User: The target is a DUF2690 domain-containing protein from Streptomyces.

Target sequence: MFTAMPYVRESAAGPTVAPPGCRGAACDGEDPESQGCTTPGTDFGAVAEAAFPGGARMEIRHSAHCGALWARVWLAQDRDRIELRVPGRPTRQAVVRDRHDADGYVCTRMTGGAPEGAEACLLPADGGPERCFTA

Starting minibinder sequence: MKRFFVHSDVGDILVNMEVEDDKLHVKVINDRNNYKEVILPFKDGAVAEVEFDGYRYIIRVEGDRVRVTMLDADGKVLLEEEAEQLN

In silico complex, binder last:
């Protein structure tokens, strides 16, 4: 199919990238995948990582395409909470709701911003001390 | 109970594994938490293959450790790692 279509932004020739669904503060509370912030060929990924006692692993992730951050955890325990804290912005929290979540990934929604000073925390369900790391 | 994992940024895949009753229980989990399971003997030389989410996985028990190979649809190796042991 090589005839020009009325609207084609998704052609596969080279690194052609659709615009993000949001940028910066407009991403607040949005899901990274639904907004195109994890589109292959765009600049996104972990900017900081931590391993916690108990086995949980967490990342602070950033999309330059969207100008936004989120936290992602795996190997967490049922009912653990995670938080993303970006200076000057509301805290984003997510809960490991059940064993299905605990077996896989749990992400906060996004906060617009740059990585500098961002903090992610694990808040253990068993009432142990929160543990945090920064970008 | 021995647990192993591989986390792959290629495709955002988690391979989560537990040893129970001398068997390795393997879940291959994507970033939407859909998954596919396979069970193989936890015994040196045991091998299983699973296809999930457009990739092929070879799970190989080597001694008391586990190796995971991730391949694309064309059979190209995208990742091959010894799984990290949690406990």
């Amino acid at each position: 199919m090589f005839t020009a279509m009325p609207y084609v932004r998704e052609s596969a020739a080279g690194p052609t990238v659709a615009p993000p669904g949001c940028r910066g503060a407009a991403c607040d509370g949005e899901d990274p995948e639904s907004q195109g912030c994890t589109t292959p060929g765009t600049d996104f990924g972990a900017v900081a990582e931590a391993a916690f006692p108990g086995g949980a692993r967490m990342e602070i992730r950033h999309s330059a395409h969207c100008g936004a951050l989120w936290a992602r955890v795996w190997l967490a325990q049922d009912r653990d909470r995670i938080e993303l804290r970006v200076p000057g912005r509301p805290t984003r929290q997510a809960v490991v709701r059940d064993r299905h979540d605990a077996d896989g990934y749990v992400c906060t929604r996004m906060t617009g911003g740059a990585p500098e000073g961002a903090e992610a925390c694990l808040l253990p369900a068993d009432g142990g001390p929160e543990r945090c790391f920064t970008a | 109970m021995k647990r192993f994992f591989v986390h792959s940024d290629v495709g955002d895949i988690l391979v989560n594994m537990e040893v129970e009753d001398d068997k390795l229980h393997v879940k291959v989990i994507n970033d939407r938490n859909n998954y596919k399971e396979v069970i193989l003997p936890f015994k040196d030389g045991a091998v299983a293959e699973v296809e999930f989410d457009g990739y092929r996985y070879i799970i190989r028990v080597e001694g008391d450790r586990v190796r995971v190979t991730m391949l694309d649809a064309d059979g190209k190796v995208l990742l091959e790692e010894e799984a990290e042991q949690l406990n």

The structures and binding effects here are model predictions, so experiments might show something different.

What does the binder mutation D12N do?

Reply: D12 sits in a binder loop and forms a salt bridge with target R72. With D12N, predicted binding is essentially unchanged, so the starting design remains the parent sequence. N12 hydrogen-bonds to the same arginine, suggesting that the negative charge is dispensable here.

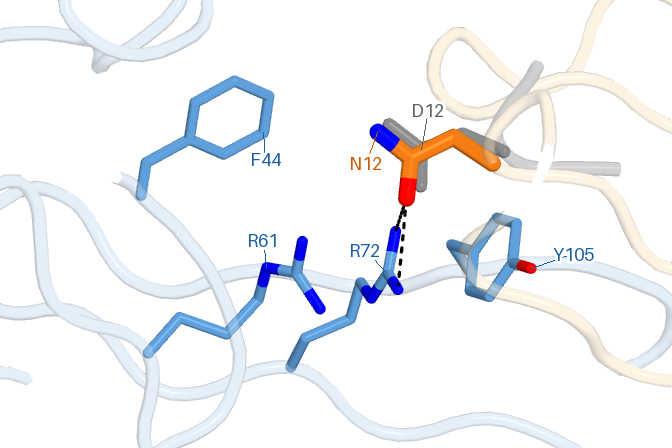
D12N is shown with target F44, R61, R72 and Y105, with the old side chain gray, the new one orange and target residues blue. Dashes in these pictures mark polar contacts in a single prediction; the text goes by what most predictions agree on, which may be fewer bonds.

User: What about H7F, N16S and D31S together?

Reply: H7, on strand 1, hydrogen-bonds to target R72 and Y105 and rests against W74 and Y105. N16, on strand 2, hydrogen-bonds to the target's D103 backbone, while loop residue D31 grazes target Y105. Predicted binding stays about level, and the mutations are not kept. F7 lies against target W74, as does binder F5, which leaves target R57. Both serines make only faint contact. Aromatic packing may offset the lost hydrogen bonds.

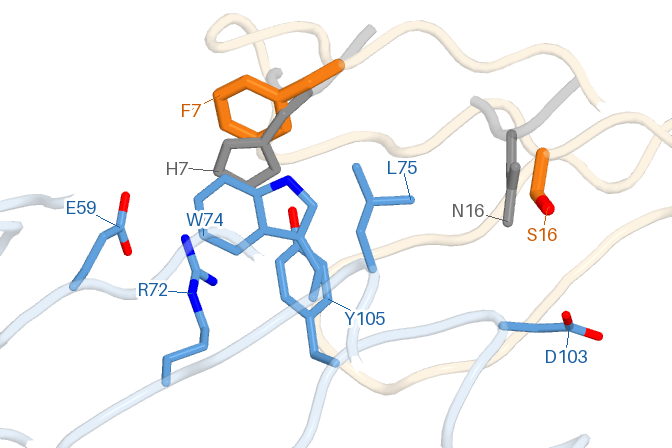
H7F and N16S appear with target residues including R72, W74, D103 and Y105.

User: How does N33L fare?

Reply: N33, on strand 4, sits against target G104 and hydrogen-bonds to the Y105 backbone. Leucine is predicted to destabilize the complex, so the parent sequence stands. L33 touches both target residues, but its hydrocarbon side chain cannot form the hydrogen bond, which probably accounts for the loss.

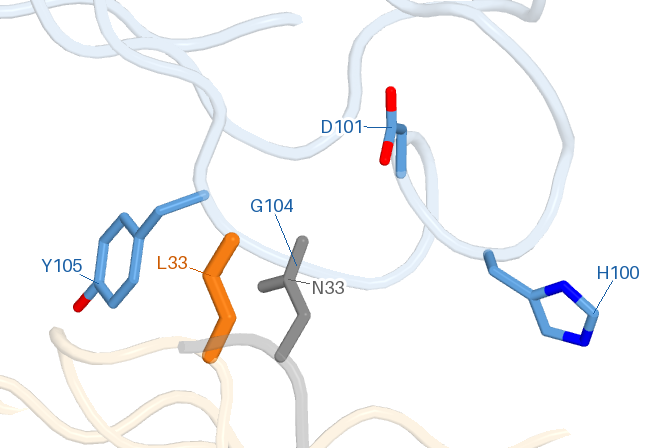
N33L is shown beside target H100, D101, G104 and Y105.

User: And a candidate with I13N, I29L and N33I?

Reply: I13, on strand 2, makes a backbone hydrogen bond to target Y105. I29, on strand 3, lies against target D103 and G104, and N33 engages target G104 and Y105. Predicted binding is reduced, and the candidate is dropped. L29 preserves its packing, but N13 only brushes target Y105 and I33 only brushes target H100. Binder H7 gains a hydrogen bond to target E59, while binder R32 loses packing against target E33. Losing the bonds to Y105 is a plausible cause, though the mutations' effects cannot be separated.

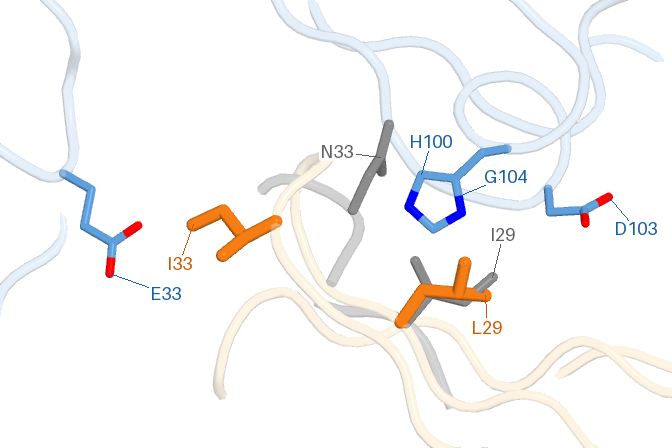
N33I and I29L are shown with target E33, H100, D103 and G104, with the old binder overlaid on the new pose.

User: What happens with R3L, R32A and E84D?

Reply: R3, on strand 1, skims target L75. In the binder's loops, R32 packs and forms a salt bridge with target E33, and E84 pairs with target R57. Predicted binding is greatly reduced, and the parent sequence stays. The binder cannot be placed reliably, so its new contacts are unknown. Alanine removes a charge and aspartate shortens the reach of another, so disrupted salt bridges are a possible explanation.

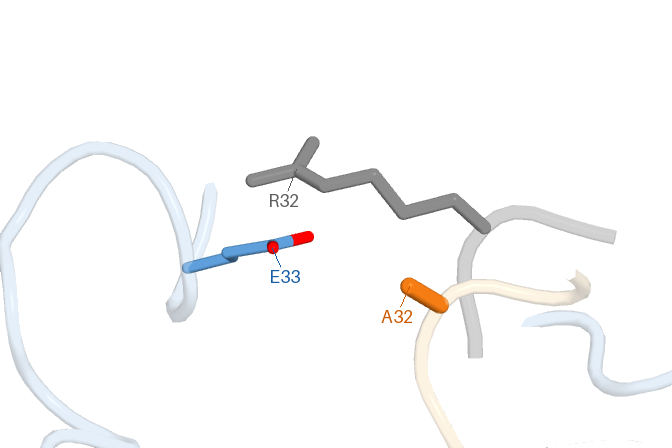
R32A is shown with target E33.

User: What does D12V do?

Reply: It replaces the loop aspartate that pairs with target R72. There is no appreciable change in predicted binding, and D12 is retained. V12 makes only glancing contact with target R72 and Y105, while binder H7 picks up a hydrogen bond to target E59. Either the salt bridge contributes little or the new bond compensates.

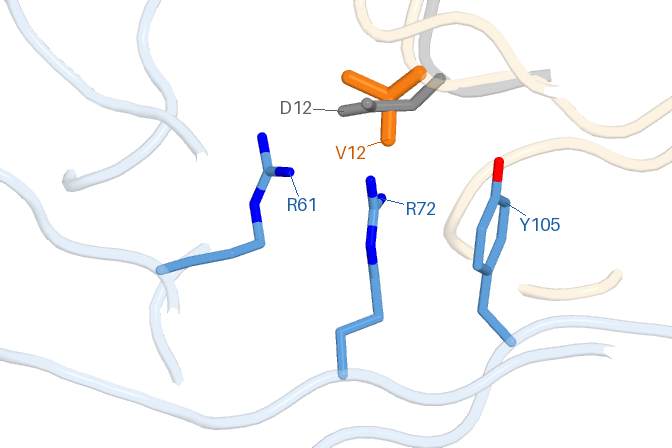
D12V appears near target R61, R72 and Y105.

User: How about I13L, I29L and L86K?

Reply: I13 bonds through its backbone to target Y105, I29 contacts target D103 and G104, and loop residue L86 rests on target L75. The combination is predicted to destabilize the complex and is discarded. L13 loses the hydrogen bond, L29 retains only target D103, and K86 scarcely reaches target G54, G55 and L75. Both the missing bond and the loss of a hydrophobic leucine pairing could contribute.

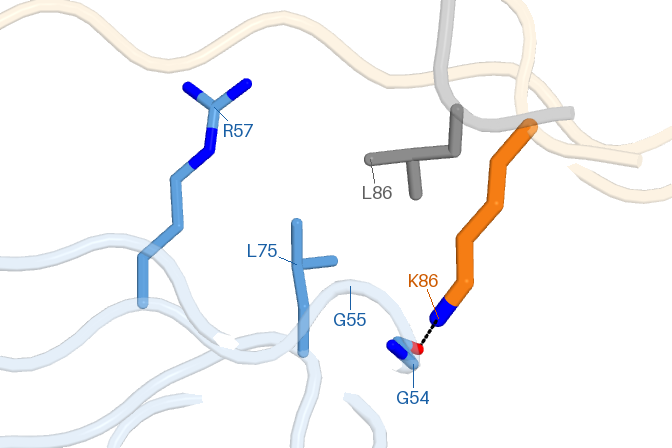
L86K is shown with target G54, G55, R57 and L75.

User: What is predicted for H7D?

Reply: H7 hydrogen-bonds to target R72 and Y105 and lies against the rings of W74 and Y105. Predicted binding is about the same with aspartate, so the parent sequence is kept. D7 contacts target W74 and hydrogen-bonds to it. This position seems to accept different ways of engaging the tryptophan, which offers both a flat face and a hydrogen-bond donor.

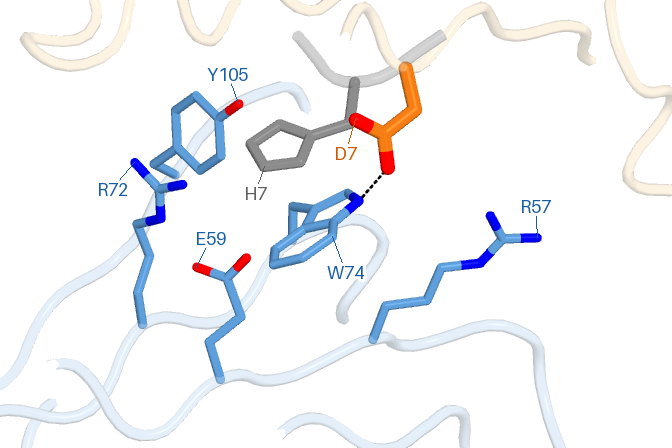
H7D appears among target R57, E59, R72, W74 and Y105.

User: And E80A?

Reply: E80, on strand 8, has no persistent contact with the target. The mutation leaves predicted binding effectively unchanged and is not carried forward. A80 makes no lasting contact either, consistent with a position outside the interface.

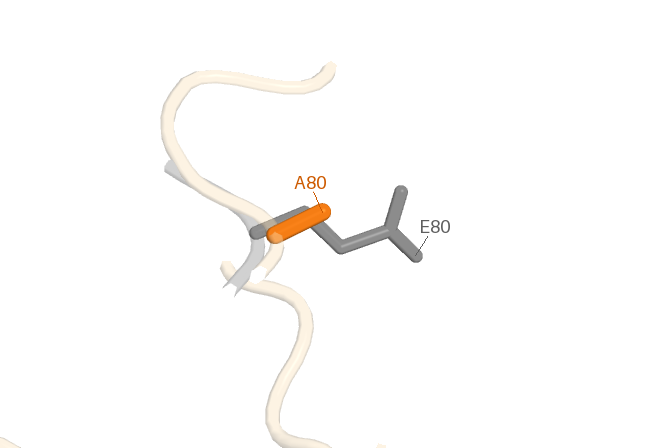
E80A is shown with no target residue near enough to draw.

User: What about Y57F?

Reply: Binder Y57, on strand 6, also has no persistent target contact. Predicted binding is improved, and Y57F enters the parent sequence. F57 does not engage the target either, so the contacts do not explain the gain. Removing the hydroxyl might suit the binder's own fold, but that is speculation.

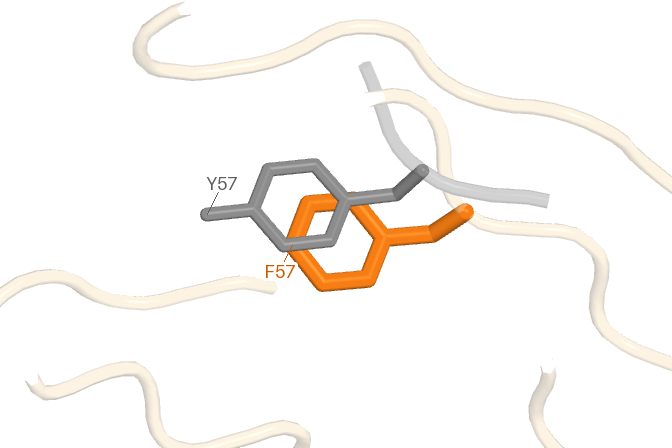
Y57F is shown with no target residue within drawing range.

User: How does E18R do on that parent sequence?

Reply: E18, on strand 2, forms a salt bridge with target R99 but also sits near the negatively charged target D103. Arginine is predicted to stabilize the complex, so E18R is kept alongside Y57F. R18 has no lasting target contact, while binder N33 gains packing against target Y105. Relief of the repulsion may outweigh the lost salt bridge.

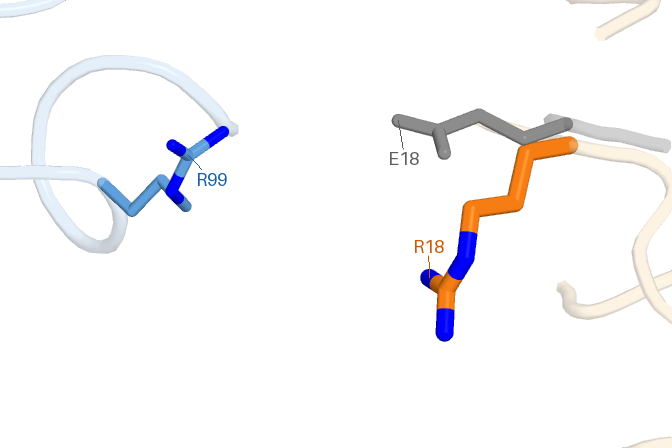
E18R is shown with target R99.

User: What do H7Q, I29V and D31N do together?

Reply: In this parent sequence, H7 contacts target W74 and Y105 and hydrogen-bonds to the latter. I29 lies against target D103 and G104, and D31 against target Y105. This candidate improves predicted binding, and all three mutations are carried forward.

Q7 reproduces the histidine's contacts, V29 only grazes the target, and N31 adds a hydrogen bond to target R72. Binder D9 gains a salt bridge to that arginine too, although binder D12 loses a backbone hydrogen bond to target Y105 and N33 loses its packing there. Fuller engagement of R72 may explain the gain, but no single mutation can be credited.

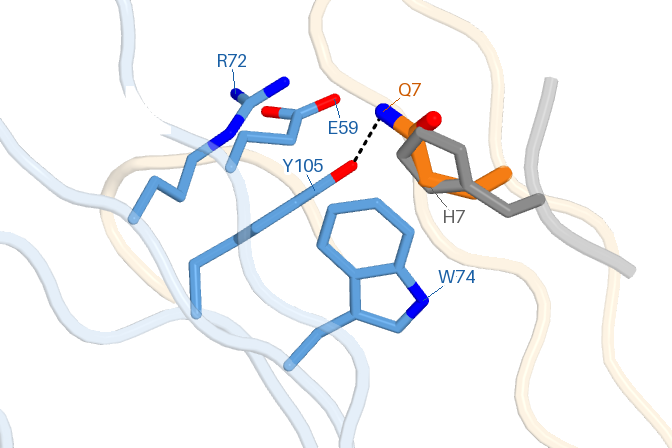
H7Q appears with target E59, R72, W74 and Y105.

User: What happens with N33Q?

Reply: N33 still sits against target G104 and hydrogen-bonds to the Y105 backbone. Predicted binding is reduced, so asparagine stays. Q33 keeps that bond and adds a backbone hydrogen bond to target H100, but loses the G104 packing. Taken with N33L, this suggests that the site needs both an amide's hydrogen bonding and asparagine's compact fit.

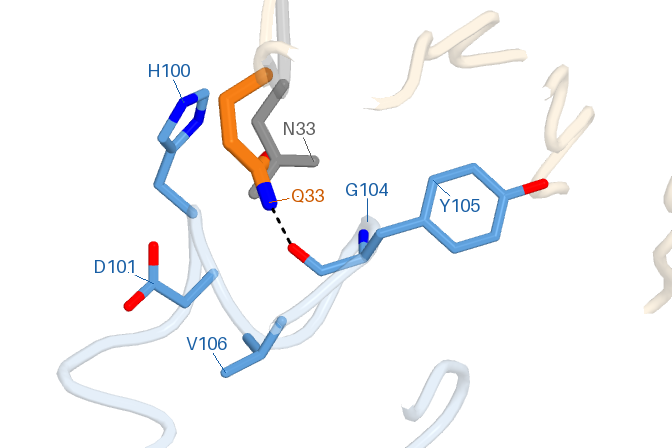
N33Q is shown with target H100, D101, G104, Y105 and V106.

User: And D12P, I13L and K27L?

Reply: D12 pairs with target R72, and the I13 backbone bonds to target Y105. K27, on strand 3, lies against target D103 and forms a salt bridge with it. These mutations are predicted to destabilize the complex, and none is kept. P12 has no regular target contact, L13 retains the backbone bond, and L27 touches D103 without the charge pairing. Binder N31 loses its bond to target R72, while N33 gains packing on target Y105. Since position 12 tolerates other uncharged residues, proline's backbone constraint or the lost K27 salt bridge may matter more, though I13L could contribute.

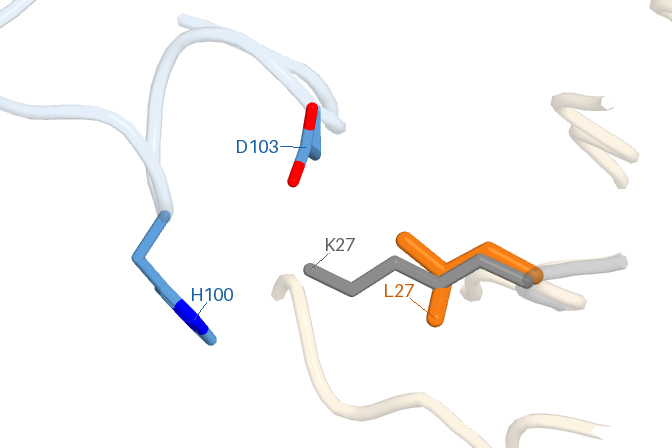
K27L appears beside target H100 and D103.

User: How about Q7H, I13V and N33F?

Reply: Q7 contacts target W74 and Y105, N33 rests on target G104, and all three binder residues hydrogen-bond to target Y105. Predicted binding is sharply reduced, leaving the parent sequence in place. H7 and V13 preserve their positions' contacts, whereas F33 trades target G104 and Y105 for packing and a backbone bond with H100. The bulky ring is the likeliest cause given the other results at position 33, although this candidate does not isolate it.

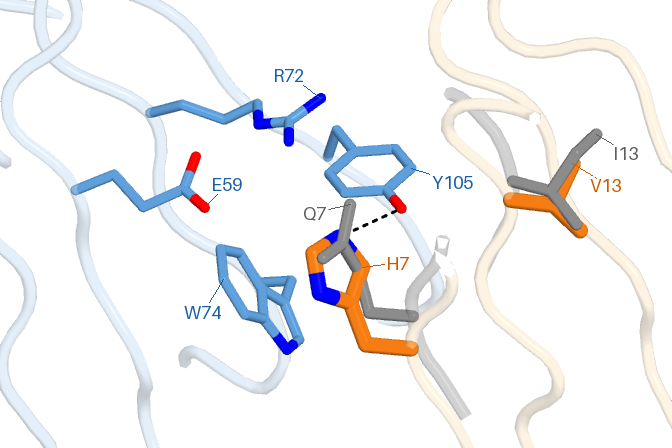
Q7H and I13V are shown with target E59, R72, W74 and Y105.

User: What does D9W do?

Reply: Loop residue D9 forms salt bridges with target R61 and R72, while sitting near the like-charged target E59. Tryptophan is predicted to destabilize the complex substantially and is not adopted. W9 only skims those residues, and binder I13 loses its backbone bond to target Y105. Attraction to the arginines probably outweighs the repulsion, and a large neutral ring cannot replace it.

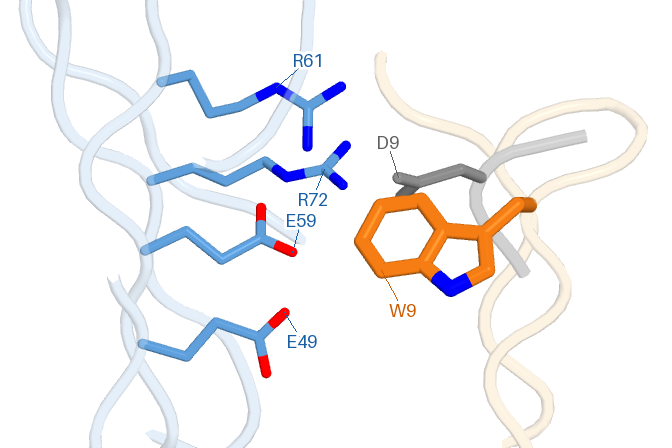
D9W appears with target E49, E59, R61 and R72.

User: What about L14Y?

Reply: L14, on strand 2, nestles against target W74, G104 and Y105. With tyrosine, predicted binding is greatly reduced, so leucine stays. Y14 keeps those contacts and also reaches target L75 and D103. However, binder Q7 loses its packing on target Y105, I13 its backbone bond to that residue, and D9 its salt bridge to target R72. The larger side chain probably pushes its neighbors out of position.

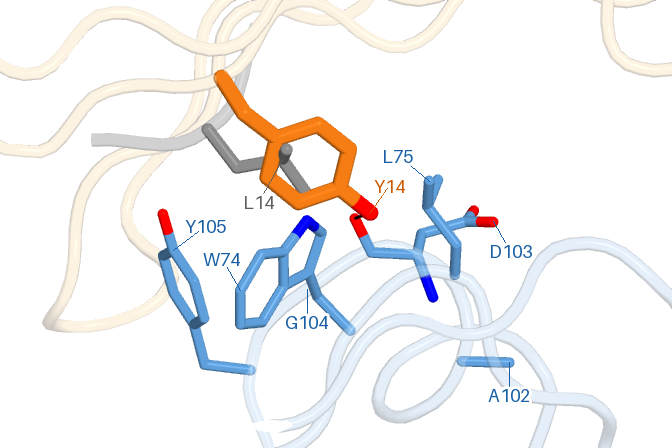
L14Y is shown among target W74, L75, A102, D103, G104 and Y105.

User: Which design is best overall, and what does this target want from a binder?

Reply: The best design carries H7Q, E18R, I29V, D31N and Y57F. Its predicted binding is greatly improved over the start, and its interface is modelled with confidence.

Final sequence: MKRFFVQSDVGDILVNMRVEDDKLHVKVVNNRNNYKEVILPFKDGAVAEVEFDGYRFIIRVEGDRVRVTMLDADGKVLLEEEAEQLN

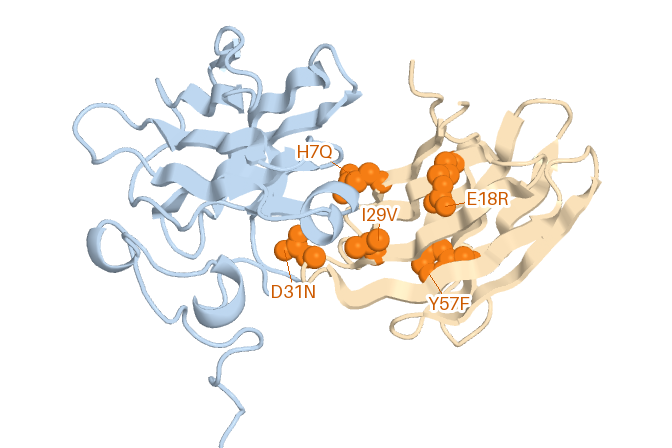
The whole final complex is shown with the target pale blue, the binder pale orange and side chains that differ from the start as orange spheres.

The predictions favor a close fit around target W74, G104 and Y105. On the binder, that means a leucine-sized hydrophobic side chain at 14, a backbone hydrogen bond from 13, and asparagine at 33 for both packing and hydrogen bonding. Position 7 is more permissive, with glutamine in the best design.

Around that center, they favor aspartate at binder position 9 facing target R61 and R72, with binder N31 also bonding to R72. The charge at position 12 appears optional. The best design also pairs binder K27, R32 and E84 with target D103, E33 and R57, respectively, and rests hydrophobic F5 and L86 on target L75, though none of these is tested alone. Away from direct contact, arginine is favored over glutamate at 18, and phenylalanine over tyrosine at 57.

The predictions argue against large aromatics at binder positions 9 and 14, against replacing N33 and, less certainly, against removing the outer salt bridges. A side chain that touches more of the target can still reduce predicted binding if its neighbors lose their contacts.